Client: My target is a cystatin domain-containing protein from Daphnia: MTGGISDNDEPATAEVQTLVEQVKDQITGKMNGTFEVFEAITFRSQVVAGRNYFVKIHVGNDKCIHARIYKNLQREVSVHSIQEDKTREDPITYF

The starting design is a 65-residue minibinder: QEEEEELEEQLEFFEQNMMQVREFVKKPKKGPPMSDEDYEELEAMMEEFQAQYRKLKRKLKKLKQ

Backbone model:
């Protein structure tokens, strides 16, 4: 679903970094890996019943992932899906 | 066609999101009561869903012409 996603990558805010930290264990579990670095860089968002965040996360060694994080109407946060093997320059797309 | 199917799926997606907001408003809330700002956020969500729904409906009509 591509409608309603923000048009531009925005710098991660403290709120976005908090979301990323809240779901770090879910992301680690899905990727079967450990991360020396886990820093949100940029994001896009989409209004749903709640909000979807498409976040570029730096994971060390100049590698990134893109994570789709869902914050529901009760403000509960979970990971929907992950794109691995991204660079800092790869654009955030809907997934 | 594939584009029509995608638009119909998107319409259904927005219908489901609107339904979820309506059900959330109807259910007893766990935790603190919703603030005025929370209600404003829900209203903004509904307005955005309705705007997207109307836009997609127009696109679907053009494809069927």
């Amino acid at each position: 679903m591509t409608g309603g996603i923000s048009d531009n990558d925005e710098p991660a805010t403290a709120e976005v970094q908090t979301l990323v930290e809240q779901v770090k264990d879910q992301i680690t579990g899905k990727m079967n890996g450990t991360f020396e670095v886990f820093e949100a860089i940029t994001f896009r968002s989409q209004v749903v019943a709640g909000r979807n965040y498409f976040v570029k996360i730096h994971v060390g060694n100049d590698k990134c992932i893109h994570a789709r994080i869902y914050k529901n109407l009760q403000r509960e946060v979970s990971v929907h899906s992950i794109q691995e093997d991204k660079t800092r320059e790869d654009p955030i797309t809907y997934f | 066609q594939e584009e029509e199917e995608e638009l119909e799926e998107q319409l259904e997606f927005f219908e489901q999101n609107m339904m979820q907001v309506r059900e959330f408003v109807k259910k007893p809330k766990k935790g603190p009561p919703m603030s005025d700002e929370d209600y404003e956020e829900l209203e903004a969500m509904m307005e955005e869903f309705q705007a997207q729904y109307r836009k997609l409906k127009r696109k679907l009509k053009k494809l069927k012409q």

How does it sit?

Consultant: All structures and binding effects here are computed, and none is measured. On binder helix 1, Q10 touches target M1, F13 lies against target M1 and V48, and F24 meets target L73 and Q74. Binder N17, Q20 and V21 surround target A49, with N17 hydrogen-bonding to its backbone. On helix 2, M45 rests against target V47, G50 and L73, F49 covers target V47, V48 and A49, and D38 forms a salt bridge with target R75.

Client: Does N17T+F49D tend to improve or spoil binding?

Consultant: It is predicted to spoil it, and the candidate has no reliable placement. Threonine may not reach the backbone of target A49, while aspartate puts a charge against two valines. Either could be responsible.

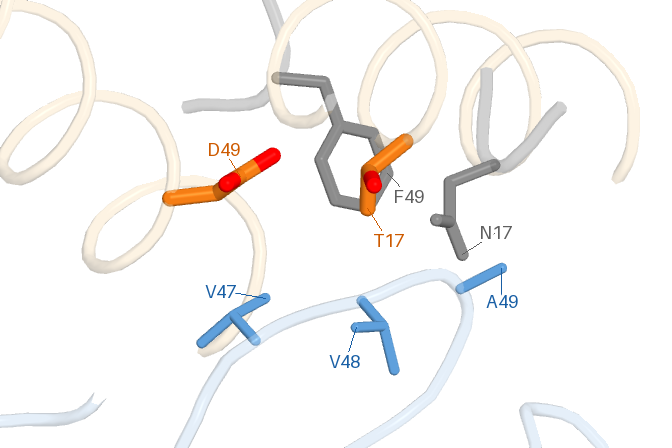
N17T+F49D is shown with old side chains in gray, new ones in orange, and target V47, V48 and A49 in blue. In every panel, a dashed line is a polar contact in that particular model; the text counts only contacts that most of the models share.

Client: Is Q10M+M45L+F49R likely to hurt the interaction?

Consultant: Yes, it is expected to, and no convincing complex emerges. Arginine probably suits the nonpolar patch under binder F49 as poorly as aspartate does, though the other mutations also alter side chains touching target M1 and L73.

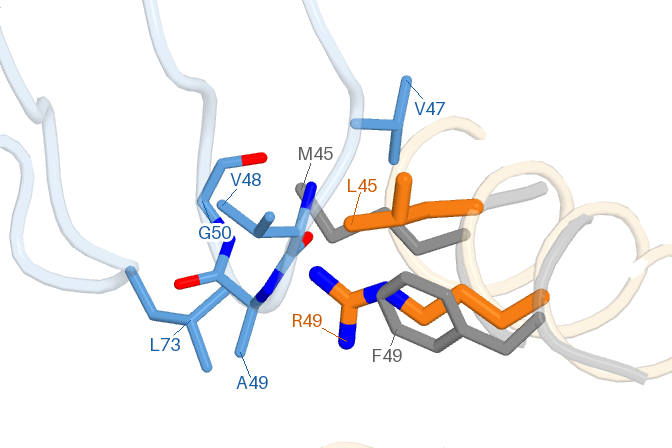
F49R+M45L is laid onto the earlier pose beside target V47, V48, A49 and L73.

Client: Would M45Y disrupt binding?

Consultant: Yes, predicted binding suffers, and the docking becomes uncertain. Flexible methionine fits among target V47, G50 and L73, where a rigid ring with a hydroxyl may not.

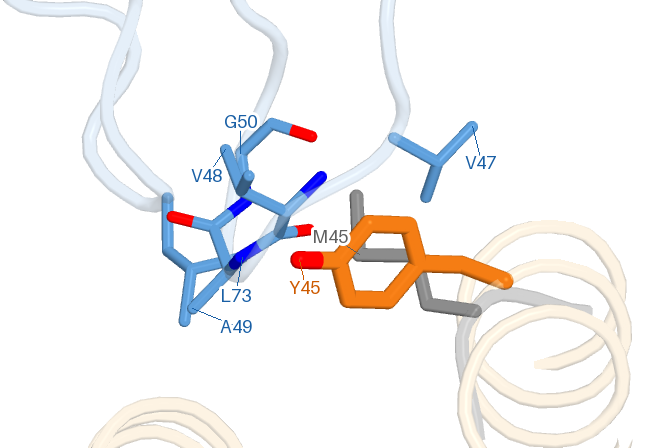
M45Y is overlaid on the earlier pose near target V47, G50 and L73.

Client: Which direction does binding move with Q10W?

Consultant: Nowhere; the prediction stays about flat. Tryptophan leaves target M1 for target G3 and Y94, apparently an even trade. The starting design remains the running best.

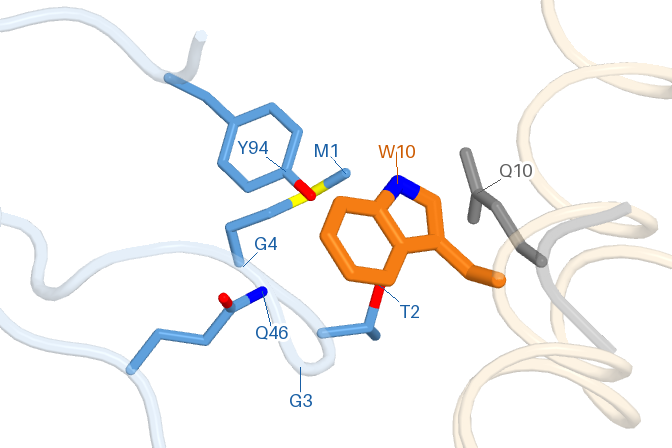
Q10W appears with target M1, G3 and Y94.

Client: Does Q20E+F24Y+L42N help or harm binding?

Consultant: It harms modelled binding, leaving no dependable pose. F24Y adds a hydroxyl near target L73 and Q74, L42N makes a residue grazing that leucine polar, and Q20E puts a charge beside target A49. Polarity around the leucine may be the trouble, but nothing isolates it.

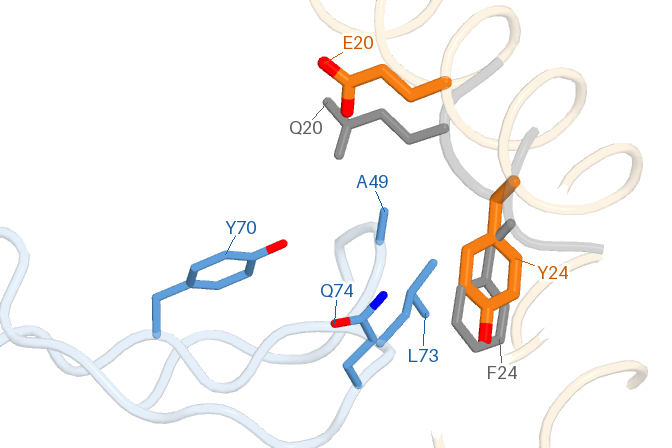
F24Y+Q20E is laid onto the earlier pose beside target A49, L73 and Q74.

Client: Is V21L+F24M+Q52T likely to hurt?

Consultant: Yes, it is predicted to, with no clear placement. Leucine may crowd target A49, and methionine lacks the flat ring that meets target L73 and Q74. Binder Q52 only brushes target G4, making it a weaker suspect.

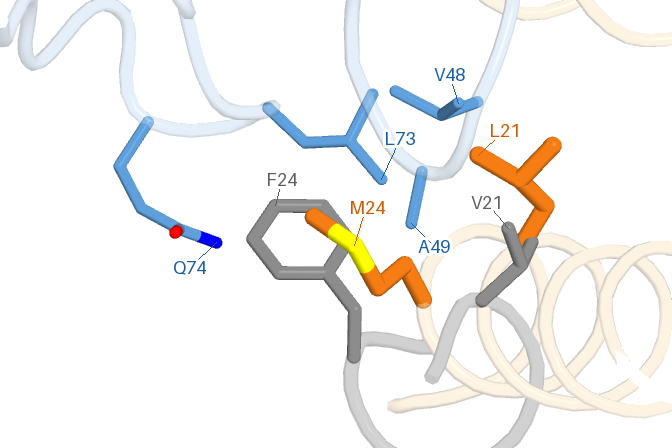
F24M+V21L is shown with target V48, A49, L73 and Q74.

Client: Would K30N+D38E+L63A disrupt binding?

Consultant: Yes, computed binding weakens and the pose is unreliable. The contacts don't explain why: binder K30 and L63 have no lasting target contact, and D38E keeps the charge that pairs with target R75.

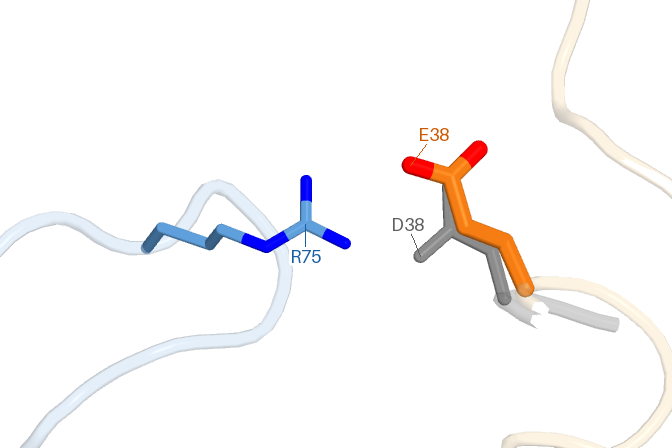
D38E is overlaid on the earlier pose next to target R75.

Client: Which way does binding go with L56Y?

Consultant: Upward, in the prediction. Leucine makes no consistent contact, whereas tyrosine just reaches target G3 and G4. Elsewhere, binder Q10 gains a hydrogen bond to the backbone of target G3, and binder E41 a salt bridge with target R75, so the benefit may come from better overall seating. L56Y is carried forward in the running best.

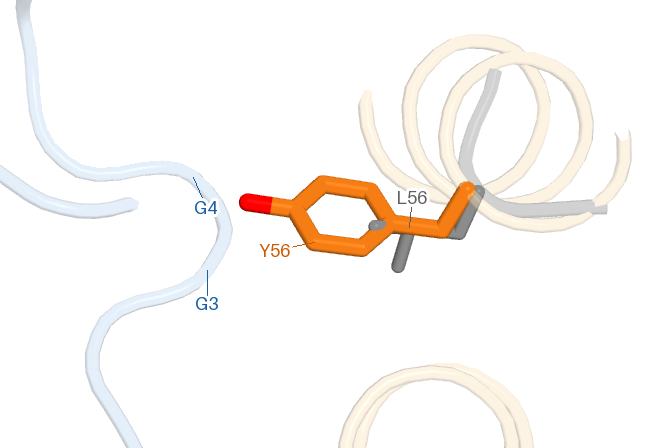
L56Y is shown near target G3 and G4, with the old binder laid onto the new pose.

Client: Does F14P+D38A tend to improve or spoil binding?

Consultant: It is expected to spoil it badly, and no credible pose remains. Binder F14 rests on target G3; proline removes that ring and probably distorts helix 1. Alanine, meanwhile, cannot form the salt bridge with target R75.

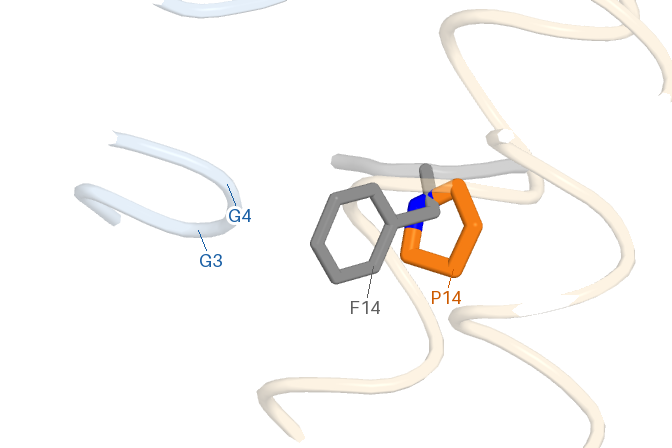
F14P appears beside target G3 and G4.

Client: Is Q10E+D38E likely to hurt the interaction?

Consultant: No, the modelled interaction stays about the same. Binder E10 keeps glutamine's contacts with target M1, T2 and G3 and adds a hydrogen bond to the T2 backbone. Binder E38 still pairs with target R75, so either acid seems workable. Neither mutation is adopted here.

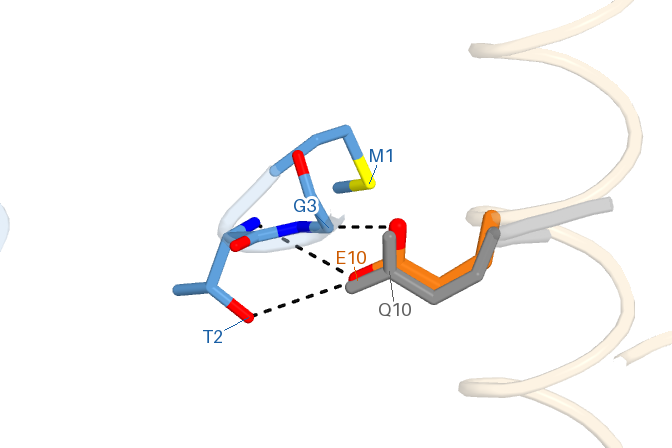
Q10E is shown with target M1, T2 and G3.

Client: Would V21W+M45I disrupt binding?

Consultant: Yes, severely in the prediction, with no settled placement. Tryptophan is probably too large for valine's spot against target A49. Isoleucine, branched near the backbone, may not follow methionine's path along target V47, A49, G50 and L73.

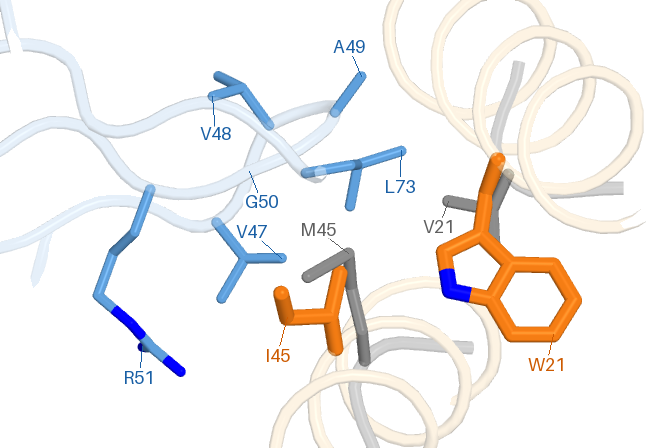
M45I+V21W appears with target V47, A49, G50 and L73.

Client: Where does binding move with Q10E+Q20E+E48K?

Consultant: Predicted binding moves up, and all three mutations join the running best. Binder E10 again adds a hydrogen bond to the backbone of target T2, whose NH group suits a carboxylate. Binder E20 still touches target A49. Binder K48 keeps glutamate's contact with target V47 but brings a like charge near target R51. Since the earlier candidate with Q10E shows no gain, the source of this one is unclear.

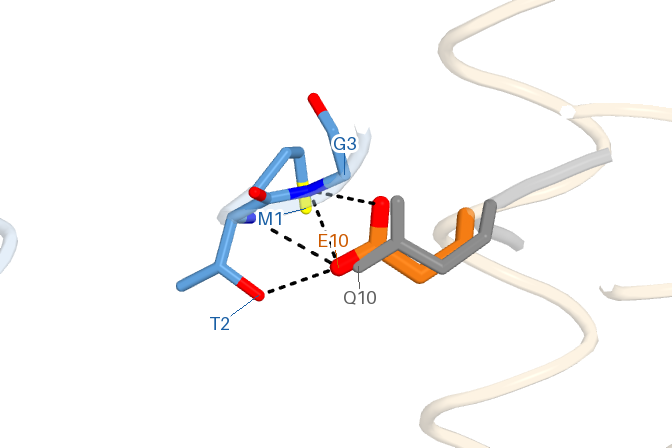
Q10E is drawn beside target M1, T2 and G3.

Client: Does L63A improve or spoil binding?

Consultant: It seems to do neither in the prediction. Neither side chain holds a contact with the target, and the mutation is not kept.

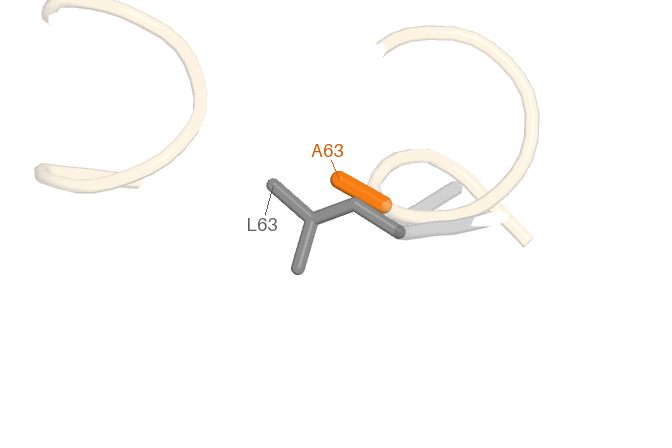
L63A is shown with no target residue close enough to draw.

Client: Is E10V+N17F+Y56Q likely to hurt?

Consultant: Yes, a large loss is predicted, with no trustworthy pose. Valine cannot make glutamate's hydrogen bonds to target T2 and G3, nor phenylalanine the one from asparagine to target A49. Y56Q also removes the ring skimming target G3. The lost hydrogen bonds are a plausible cause, though the effects cannot be separated.

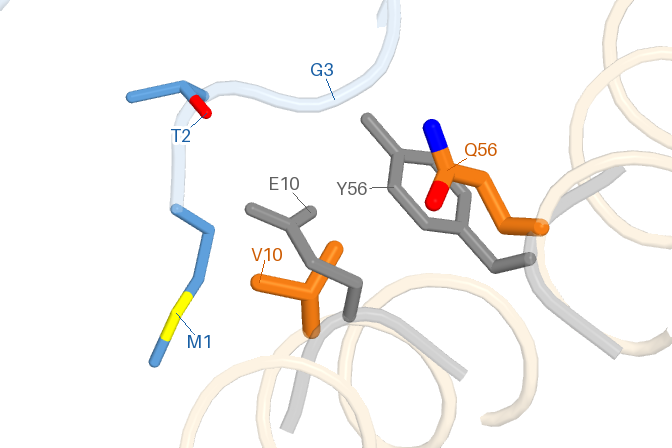
E10V+Y56Q is laid onto the earlier pose beside target M1, T2 and G3.

Client: Would M45I+K48E disrupt binding?

Consultant: Yes, computed binding falls sharply and the placement is uncertain. K48E should relieve repulsion from target R51, so suspicion falls on replacing the methionine that touches target L73. Leucine, tyrosine and isoleucine at binder position 45 all appear only in poorer candidates.

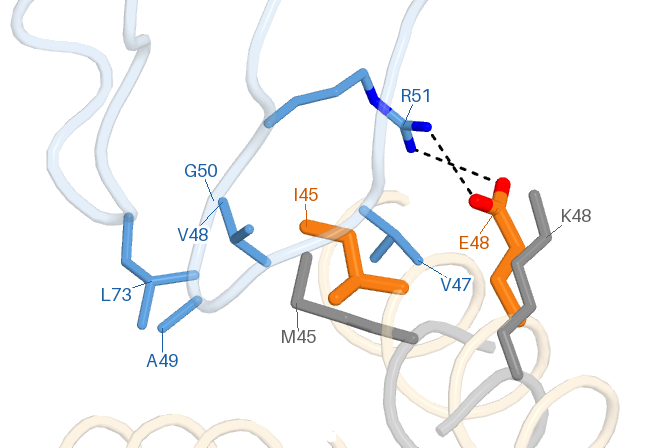
M45I+K48E is shown with target V47, R51 and L73.

Client: Which direction does binding move with K48E+F49L?

Consultant: Strongly upward, as modelled, and both mutations enter the running best. Binder E48 still touches target V47, without the like charge near target R51. Binder L49 covers target V47 and V48, as phenylalanine does. Binder F13 also gains contact with target G3, and binder Y56 a hydrogen bond to target T2. The smaller leucine may let the helices settle, and charge relief may help, but neither earns the credit alone.

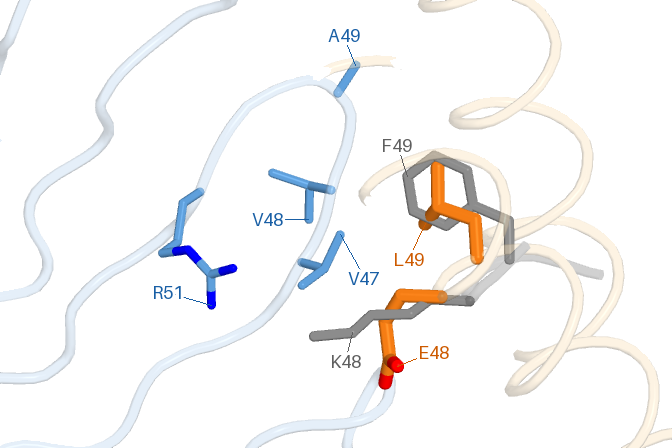
F49L+K48E appears with target V47, V48, A49 and R51.

Client: Which design is best overall?

Consultant: That candidate, which differs from the start by Q10E+Q20E+F49L+L56Y. It is predicted to bind far better, with a confidently modelled interface. Its sequence is: QEEEEELEEELEFFEQNMMEVREFVKKPKKGPPMSDEDYEELEAMMEELQAQYRKYKRKLKKLKQ

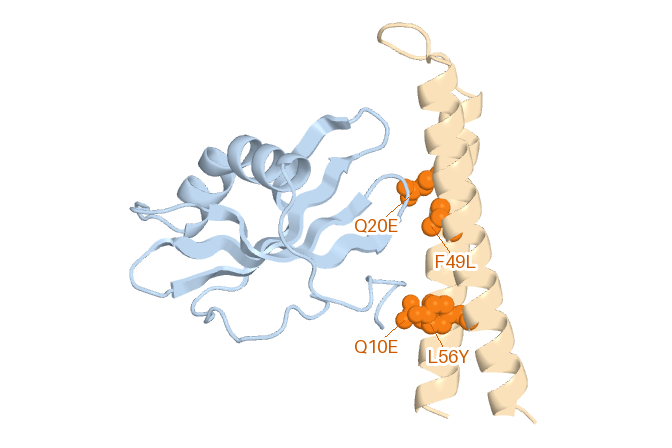
The whole final complex shows the target in pale blue, the binder in pale orange, and side chains that differ from the start as orange spheres.

Client: What does this target want from a binder?

Consultant: The predictions favor a nonpolar face over target V47, V48, A49 and L73, built from binder F13, a compact V21, an aromatic F24, a flexible M45 and L49. Binder F14 adds a ring against target G3.

Around that face, they favor well-placed polar groups: binder N17 bonding to the backbone of target A49, binder E10 to target T2 and G3, and binder Y56 to target T2. Acids at binder positions 38 and 41 pair with target R75, and the best design has glutamates at 20 and 48.

They disfavor tyrosine at binder position 45. On the weaker evidence of combined mutations, they also argue against branched side chains at 45, charge at 49, extra bulk at 21, proline in helix 1, and giving up the polar contacts at 17 and 38.